A glutamate on a short helix, just before the chain turned into a loop, was the landmark of the site we will look at today. It belonged to the AMP-binding enzyme C-terminal domain-containing protein from Acinetobacter Taxon 24D, and facing it was a nanobody of 118 residues. Every structure and outcome here was computed, with effects on binding predicted from modelled interfaces and never measured.

The target: MYPNEIEAILAEHPDVIEAAVIGIPDEHTEESLKAFITSSNPNLSSDHMIKHCKENLTAYKVPKFIEILNGLPKSTVGKILQTELRQRE

The starting nanobody: QVQLVESGGGLVQAGGSLRLSCVVSGSISRRNVVGWYRQAPGKQRELVAAITSRGITFYVDSVKGRFTISKDNAKKTVYLQMNSLKPEDTADYFCNLKEIGSGFSYVWGQGTQVTVSS

Numbering runs sequentially along each chain, without an antibody scheme. That glutamate was the target's Glu12, on a helix with Ala8 and Ala11. A loop from His13 to Val16 led into a strand carrying Ile17 and Glu18, while His52 and Asn56 lay in a helix nearby. Each variant added one nanobody mutation to the running best and was compared with it.

## Variant 1: F58Y

We began in CDR2, where F58Y added a hydroxyl to a ring resting against the target's His13, Pro14 and His52. In silico, the variant drew level with the starting design, which stayed in place. Tyrosine kept His13 and Pro14 but lost His52, suggesting that the ring mattered and the hydroxyl added little.

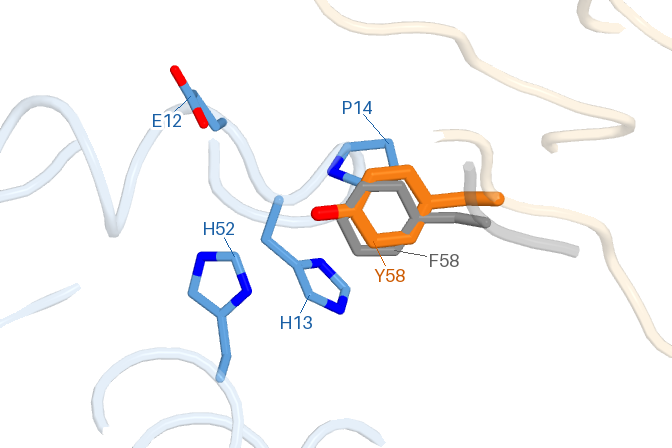
F58Y, with the old side chain in gray, the new one in orange, and target residues Glu12, His13, Pro14 and His52 in blue. Only one of the repeated predictions is pictured each time, with dashes for its possible hydrogen bonds; some don't hold up in repeat predictions, and the text doesn't count them.

## Variant 2: F58K

F58K exchanged the same ring, over the same histidines and proline, for a flexible, positively charged chain. This variant underperformed badly in silico. The model could not place it reliably, perhaps because lysine offered no flat face to lay against the target's rings.

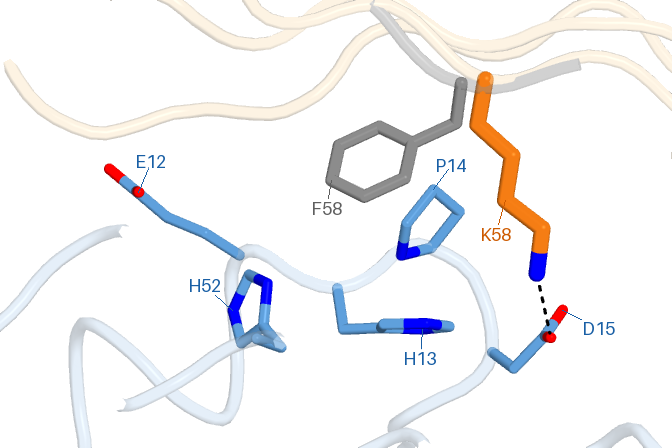
F58K beside target residues Glu12, His13, Pro14, Asp15 and His52.

## Variant 3: Y106S

Over in CDR3, Tyr106 hydrogen-bonded to the backbone of the target's Ile17. Y106S kept a hydroxyl on a much shorter side chain, and it underperformed in silico. Serine made no lasting contact, probably because it could not reach the strand without the ring.

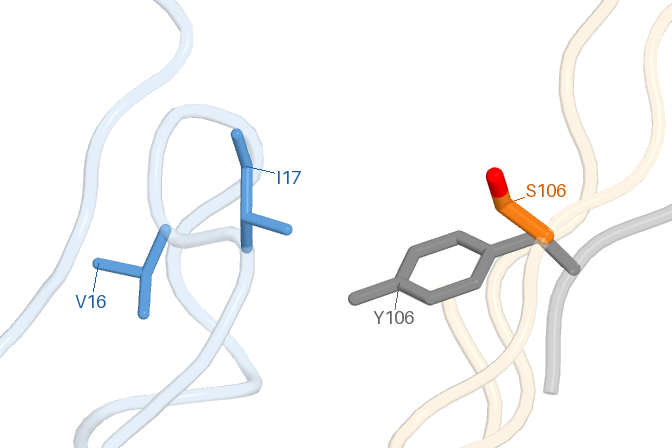
Y106S near the target's Val16 and Ile17.

## Variant 4: F104I

F104I put a branched aliphatic group in place of a CDR3 ring that touched the target's Ala11, Ile17 and Glu18. The variant outperformed the starting design in silico and became the running best. Isoleucine touched only Ala11, so added contact did not explain the gain. The bulky ring may have been an awkward fit.

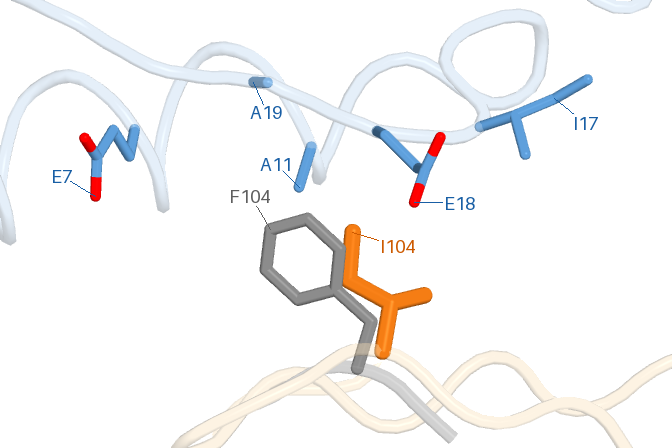
F104I among target residues Glu7, Ala11, Ile17, Glu18 and Ala19.

## Variant 5: T52V

The nanobody's Thr52, in CDR2, only grazed the target's Glu12, and T52V swapped its hydroxyl for a methyl. In silico this outperformed the running best, so it was carried forward alongside F104I. Valine now packed against Glu12. A glutamate has a hydrocarbon stem beneath its charged tip, and a nonpolar neighbour plausibly suited that stem.

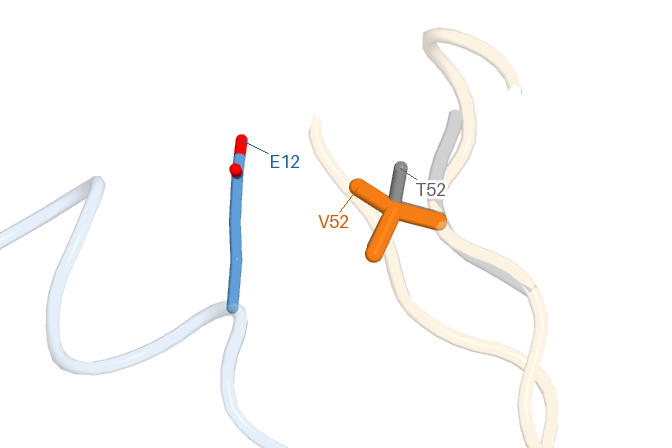
T52V next to the target's Glu12.

## Variant 6: K98P

Lys98, in CDR3, hydrogen-bonded to the backbone of the target's Ala11, His13 and Val16. With K98P, the design underperformed by a wide margin in silico. No dependable binding arrangement emerged. Backbone carbonyls at the end of a helix welcome a positive hydrogen-bond donor, which proline could not supply, and its rigidity may also have distorted CDR3.

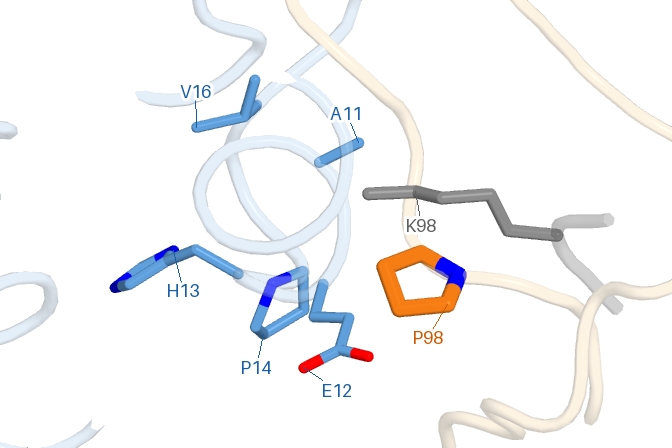
K98P laid onto the earlier design's pose, with target residues Ala11, Glu12, His13, Pro14 and Val16.

## Variant 7: V33D

In CDR1, Val33 leaned against the target's Glu12, and V33D made this position acidic. The result was severe underperformance in silico. The complex could not be modelled with confidence, most likely because a nonpolar contact had become a meeting of negative charges.

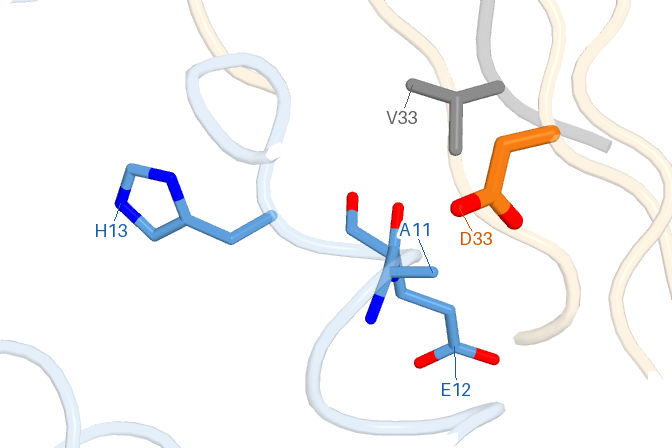
V33D with target residues Ala11, Glu12 and His13.

## Variant 8: V33Q

V33Q replaced that same valine beside the target's Glu12 with a longer, neutral amide. It underperformed in silico, though less drastically than aspartate. Glutamine hydrogen-bonded to the backbone of Glu12 and touched Pro14, yet these new contacts apparently did not make up for losing a compact, nonpolar side chain.

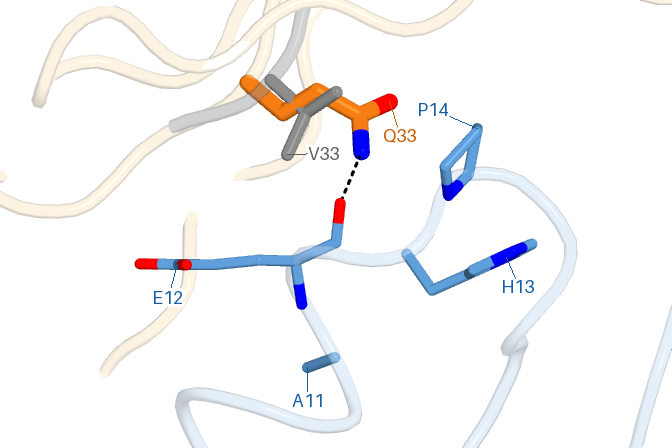
V33Q with target residues Ala11, Glu12, His13 and Pro14.

## Variant 9: A50D

Ala50, in CDR2, set its methyl against the target's Pro14. A50D introduced a carboxylate there, and the variant underperformed heavily in silico. Its placement on the target was uncertain. A proline ring offers a charge nothing to pair with, so burying aspartate against it was probably costly.

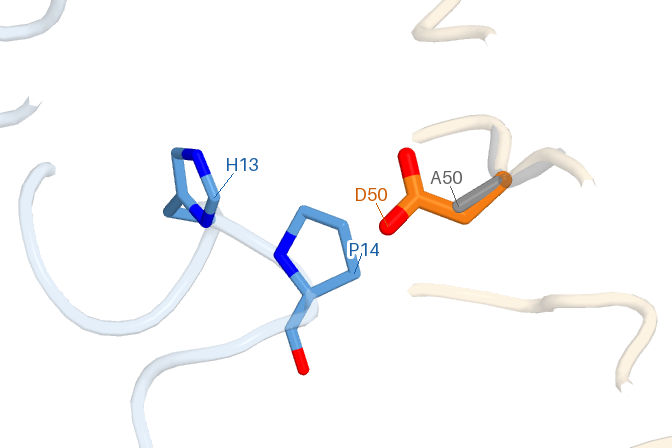
A50D laid onto the earlier design's pose, beside the target's His13 and Pro14.

## Variant 10: I104Q

Back in CDR3, I104Q made a polar residue of the isoleucine touching the target's Ala11. In silico the two designs performed about equally, and isoleucine stayed. Glutamine also packed against Ala11, which suggests that the earlier gain owed more to removing the ring than to any need for a hydrophobic residue.

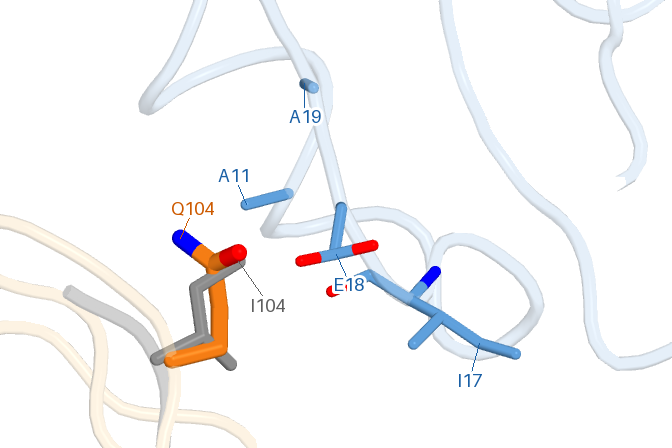
I104Q with target residues Ala11, Ile17, Glu18 and Ala19.

## Variant 11: Y106F

Y106F removed the hydroxyl from the tyrosine that hydrogen-bonded to the backbone of the target's Ile17. This design outperformed the running best in silico and took its place, now carrying F104I, T52V and Y106F. Phenylalanine packed against Ile17. A hydrogen bond must repay the cost of shedding water, and here nonpolar contact seems to have been the better bargain.

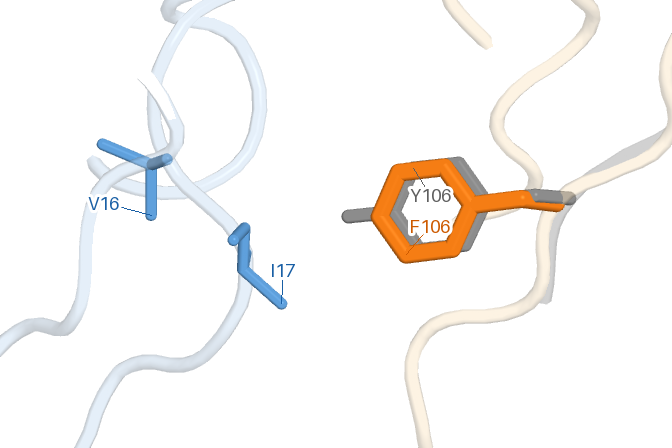
Y106F near the target's Val16 and Ile17.

## Variant 12: G103T

Gly103, in CDR3, had no persistent contact with the target, and G103T gave it a small, branched side chain. Performance in silico was essentially unchanged, so glycine remained. Threonine made no regular contact either, presumably because the position lay outside the interface.

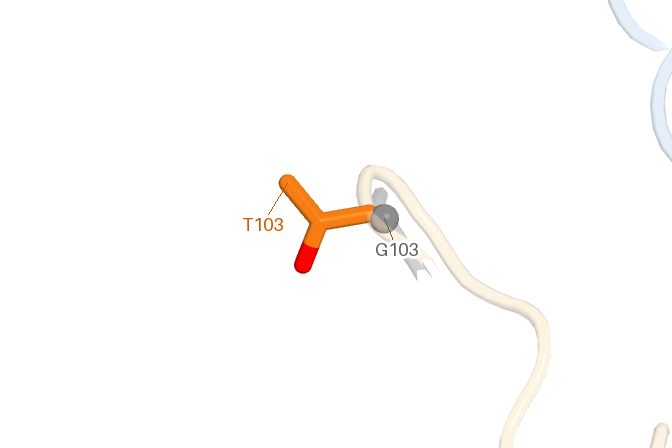
G103T, with no target residue close enough to be drawn.

## Variant 13: F106L

F106L traded the ring resting on the target's Ile17 for leucine. In silico, the variant underperformed sharply. Leucine failed to hold any contact with the target. Taken with serine, this suggested that the position needed the reach and flat shape of a ring, and that being hydrophobic was not enough.

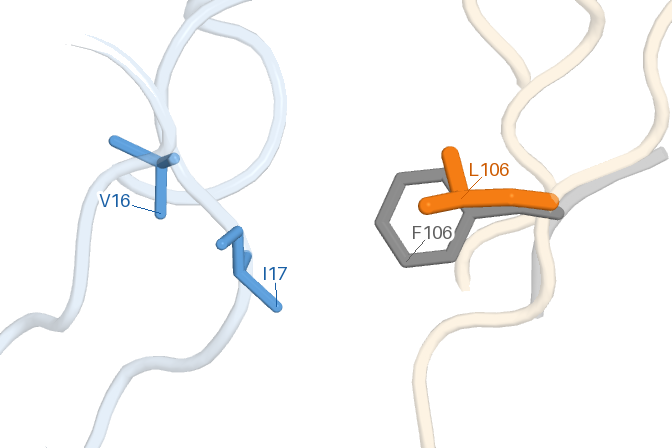
F106L near the target's Val16 and Ile17.

## Variant 14: R31P

Arg31, in CDR1, lay against the target's Ala8 and Glu12 and formed a salt bridge with the glutamate. The R31P variant underperformed the running best in silico. Proline did not stay in touch with the target, and losing both the charge pair and the packing was the likely cause, though a stiffer loop may have contributed.

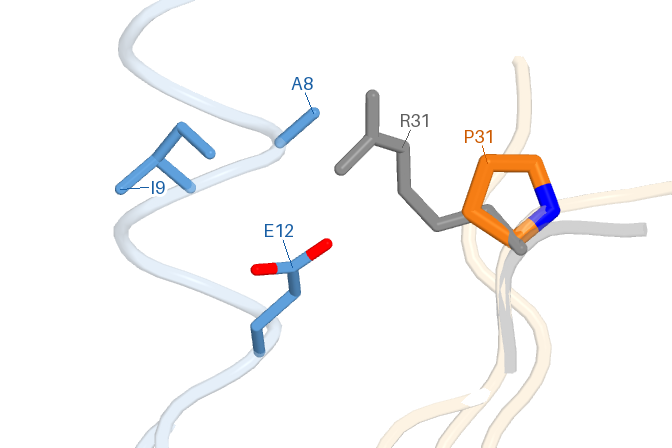
R31P facing target residues Ala8, Ile9 and Glu12.

## Variant 15: I100L

Ile100, in CDR3, covered the target's Ala8, Ala11 and Glu12. I100L merely moved a branch along the side chain, and it underperformed in silico. Leucine kept Ala11 and Glu12 but lost Ala8, while the nanobody's Arg31 stopped packing against Glu12. Isoleucine's shape apparently fitted the helix and helped position its neighbour.

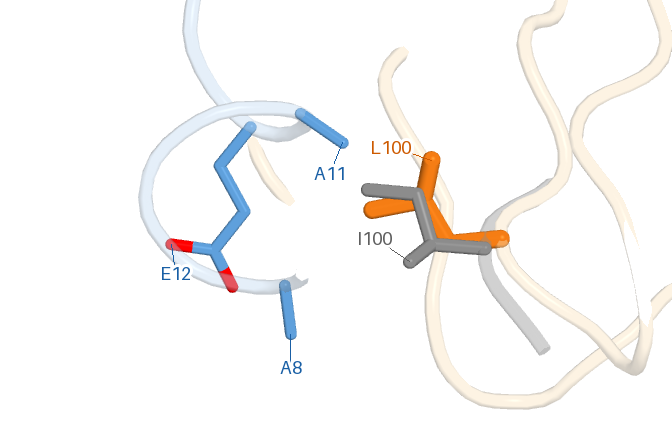
I100L against target residues Ala8, Ala11 and Glu12.

## Variant 16: K98R

K98R kept the positive charge on the residue bonded to the backbone of the target's Ala11, His13 and Val16. The variant underperformed dramatically in silico. As with proline, the model found no convincing pose. Charge alone therefore seemed insufficient, and arginine's broad, flat tip may not have fitted where lysine's compact one did.

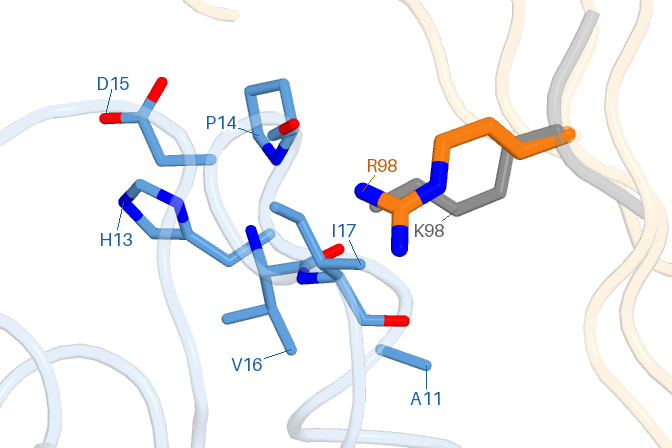
K98R laid onto the earlier design's pose, with target residues Ala11, His13, Pro14, Asp15, Val16 and Ile17.

## Variant 17: R54I

In CDR2, Arg54 packed against the target's Glu12, formed a salt bridge with it and hydrogen-bonded to the target's Asn56. R54I substituted a shorter, nonpolar side chain, and a large underperformance followed in silico. Isoleucine had no stable contact, probably because it lacked both the length and the polar tip to link those helices.

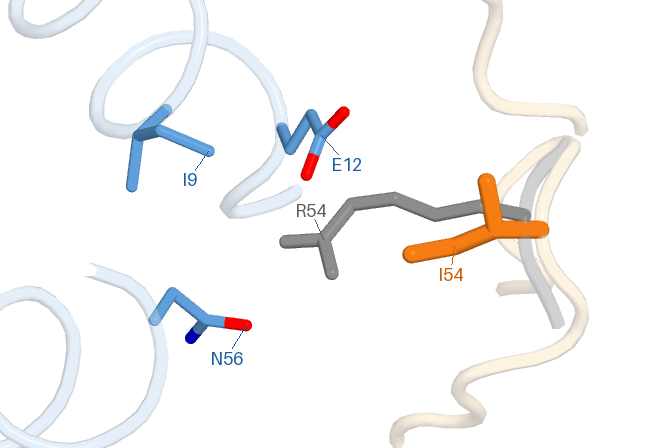
R54I with target residues Ile9, Glu12 and Asn56.

## Variant 18: F58I

F58I placed an aliphatic side chain where phenylalanine met the target's His13, Pro14 and His52. In silico it underperformed greatly. Isoleucine retained only Pro14, and the nanobody's Arg54 no longer packed against Glu12. Together with tyrosine and lysine, this pointed to a need for an aromatic face.

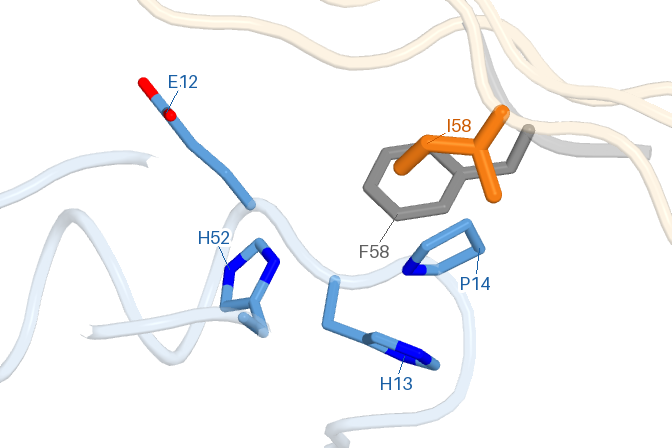
F58I beside target residues Glu12, His13, Pro14 and His52.

## What this target wanted

The best design overall carried T52V, F104I and Y106F. It far outperformed the starting nanobody in silico, and its interface was predicted with confidence.

Its sequence: QVQLVESGGGLVQAGGSLRLSCVVSGSISRRNVVGWYRQAPGKQRELVAAIVSRGITFYVDSVKGRFTISKDNAKKTVYLQMNSLKPEDTADYFCNLKEIGSGISFVWGQGTQVTVSS

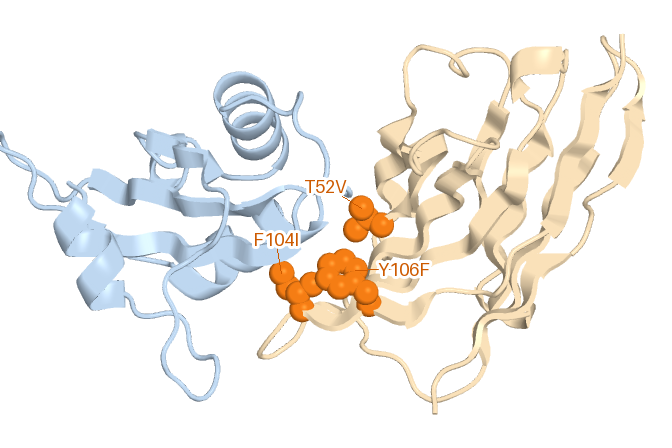
The whole final complex, with the target in pale blue, the nanobody in pale orange, and side chains that differ from the start as orange spheres.

So what should you take away? The predictions favored surrounding the target's Glu12 with two kinds of chemistry: the nanobody's Arg31 and Arg54 for its charge, and Val33, Val52 and Ile100 for nonpolar packing. They favored lysine specifically at nanobody position 98, bonded to the target's backbone where helix turned into loop.

Against the target's Pro14, the predictions favored the nanobody's small Ala50 and an aromatic ring at 58, with framework Leu47 in contact but untested. Against the target's Ile17, they preferred phenylalanine at 106. Nanobody position 104 did better with isoleucine or glutamine than with phenylalanine, and 103 accepted threonine as readily as glycine.

The predictions argued against acids at nanobody positions 33 and 50, against giving up either arginine, and against removing the rings at 58 and 106. They also warned against assuming that similar residues were interchangeable, since both arginine for Lys98 and leucine for Ile100 weakened predicted binding.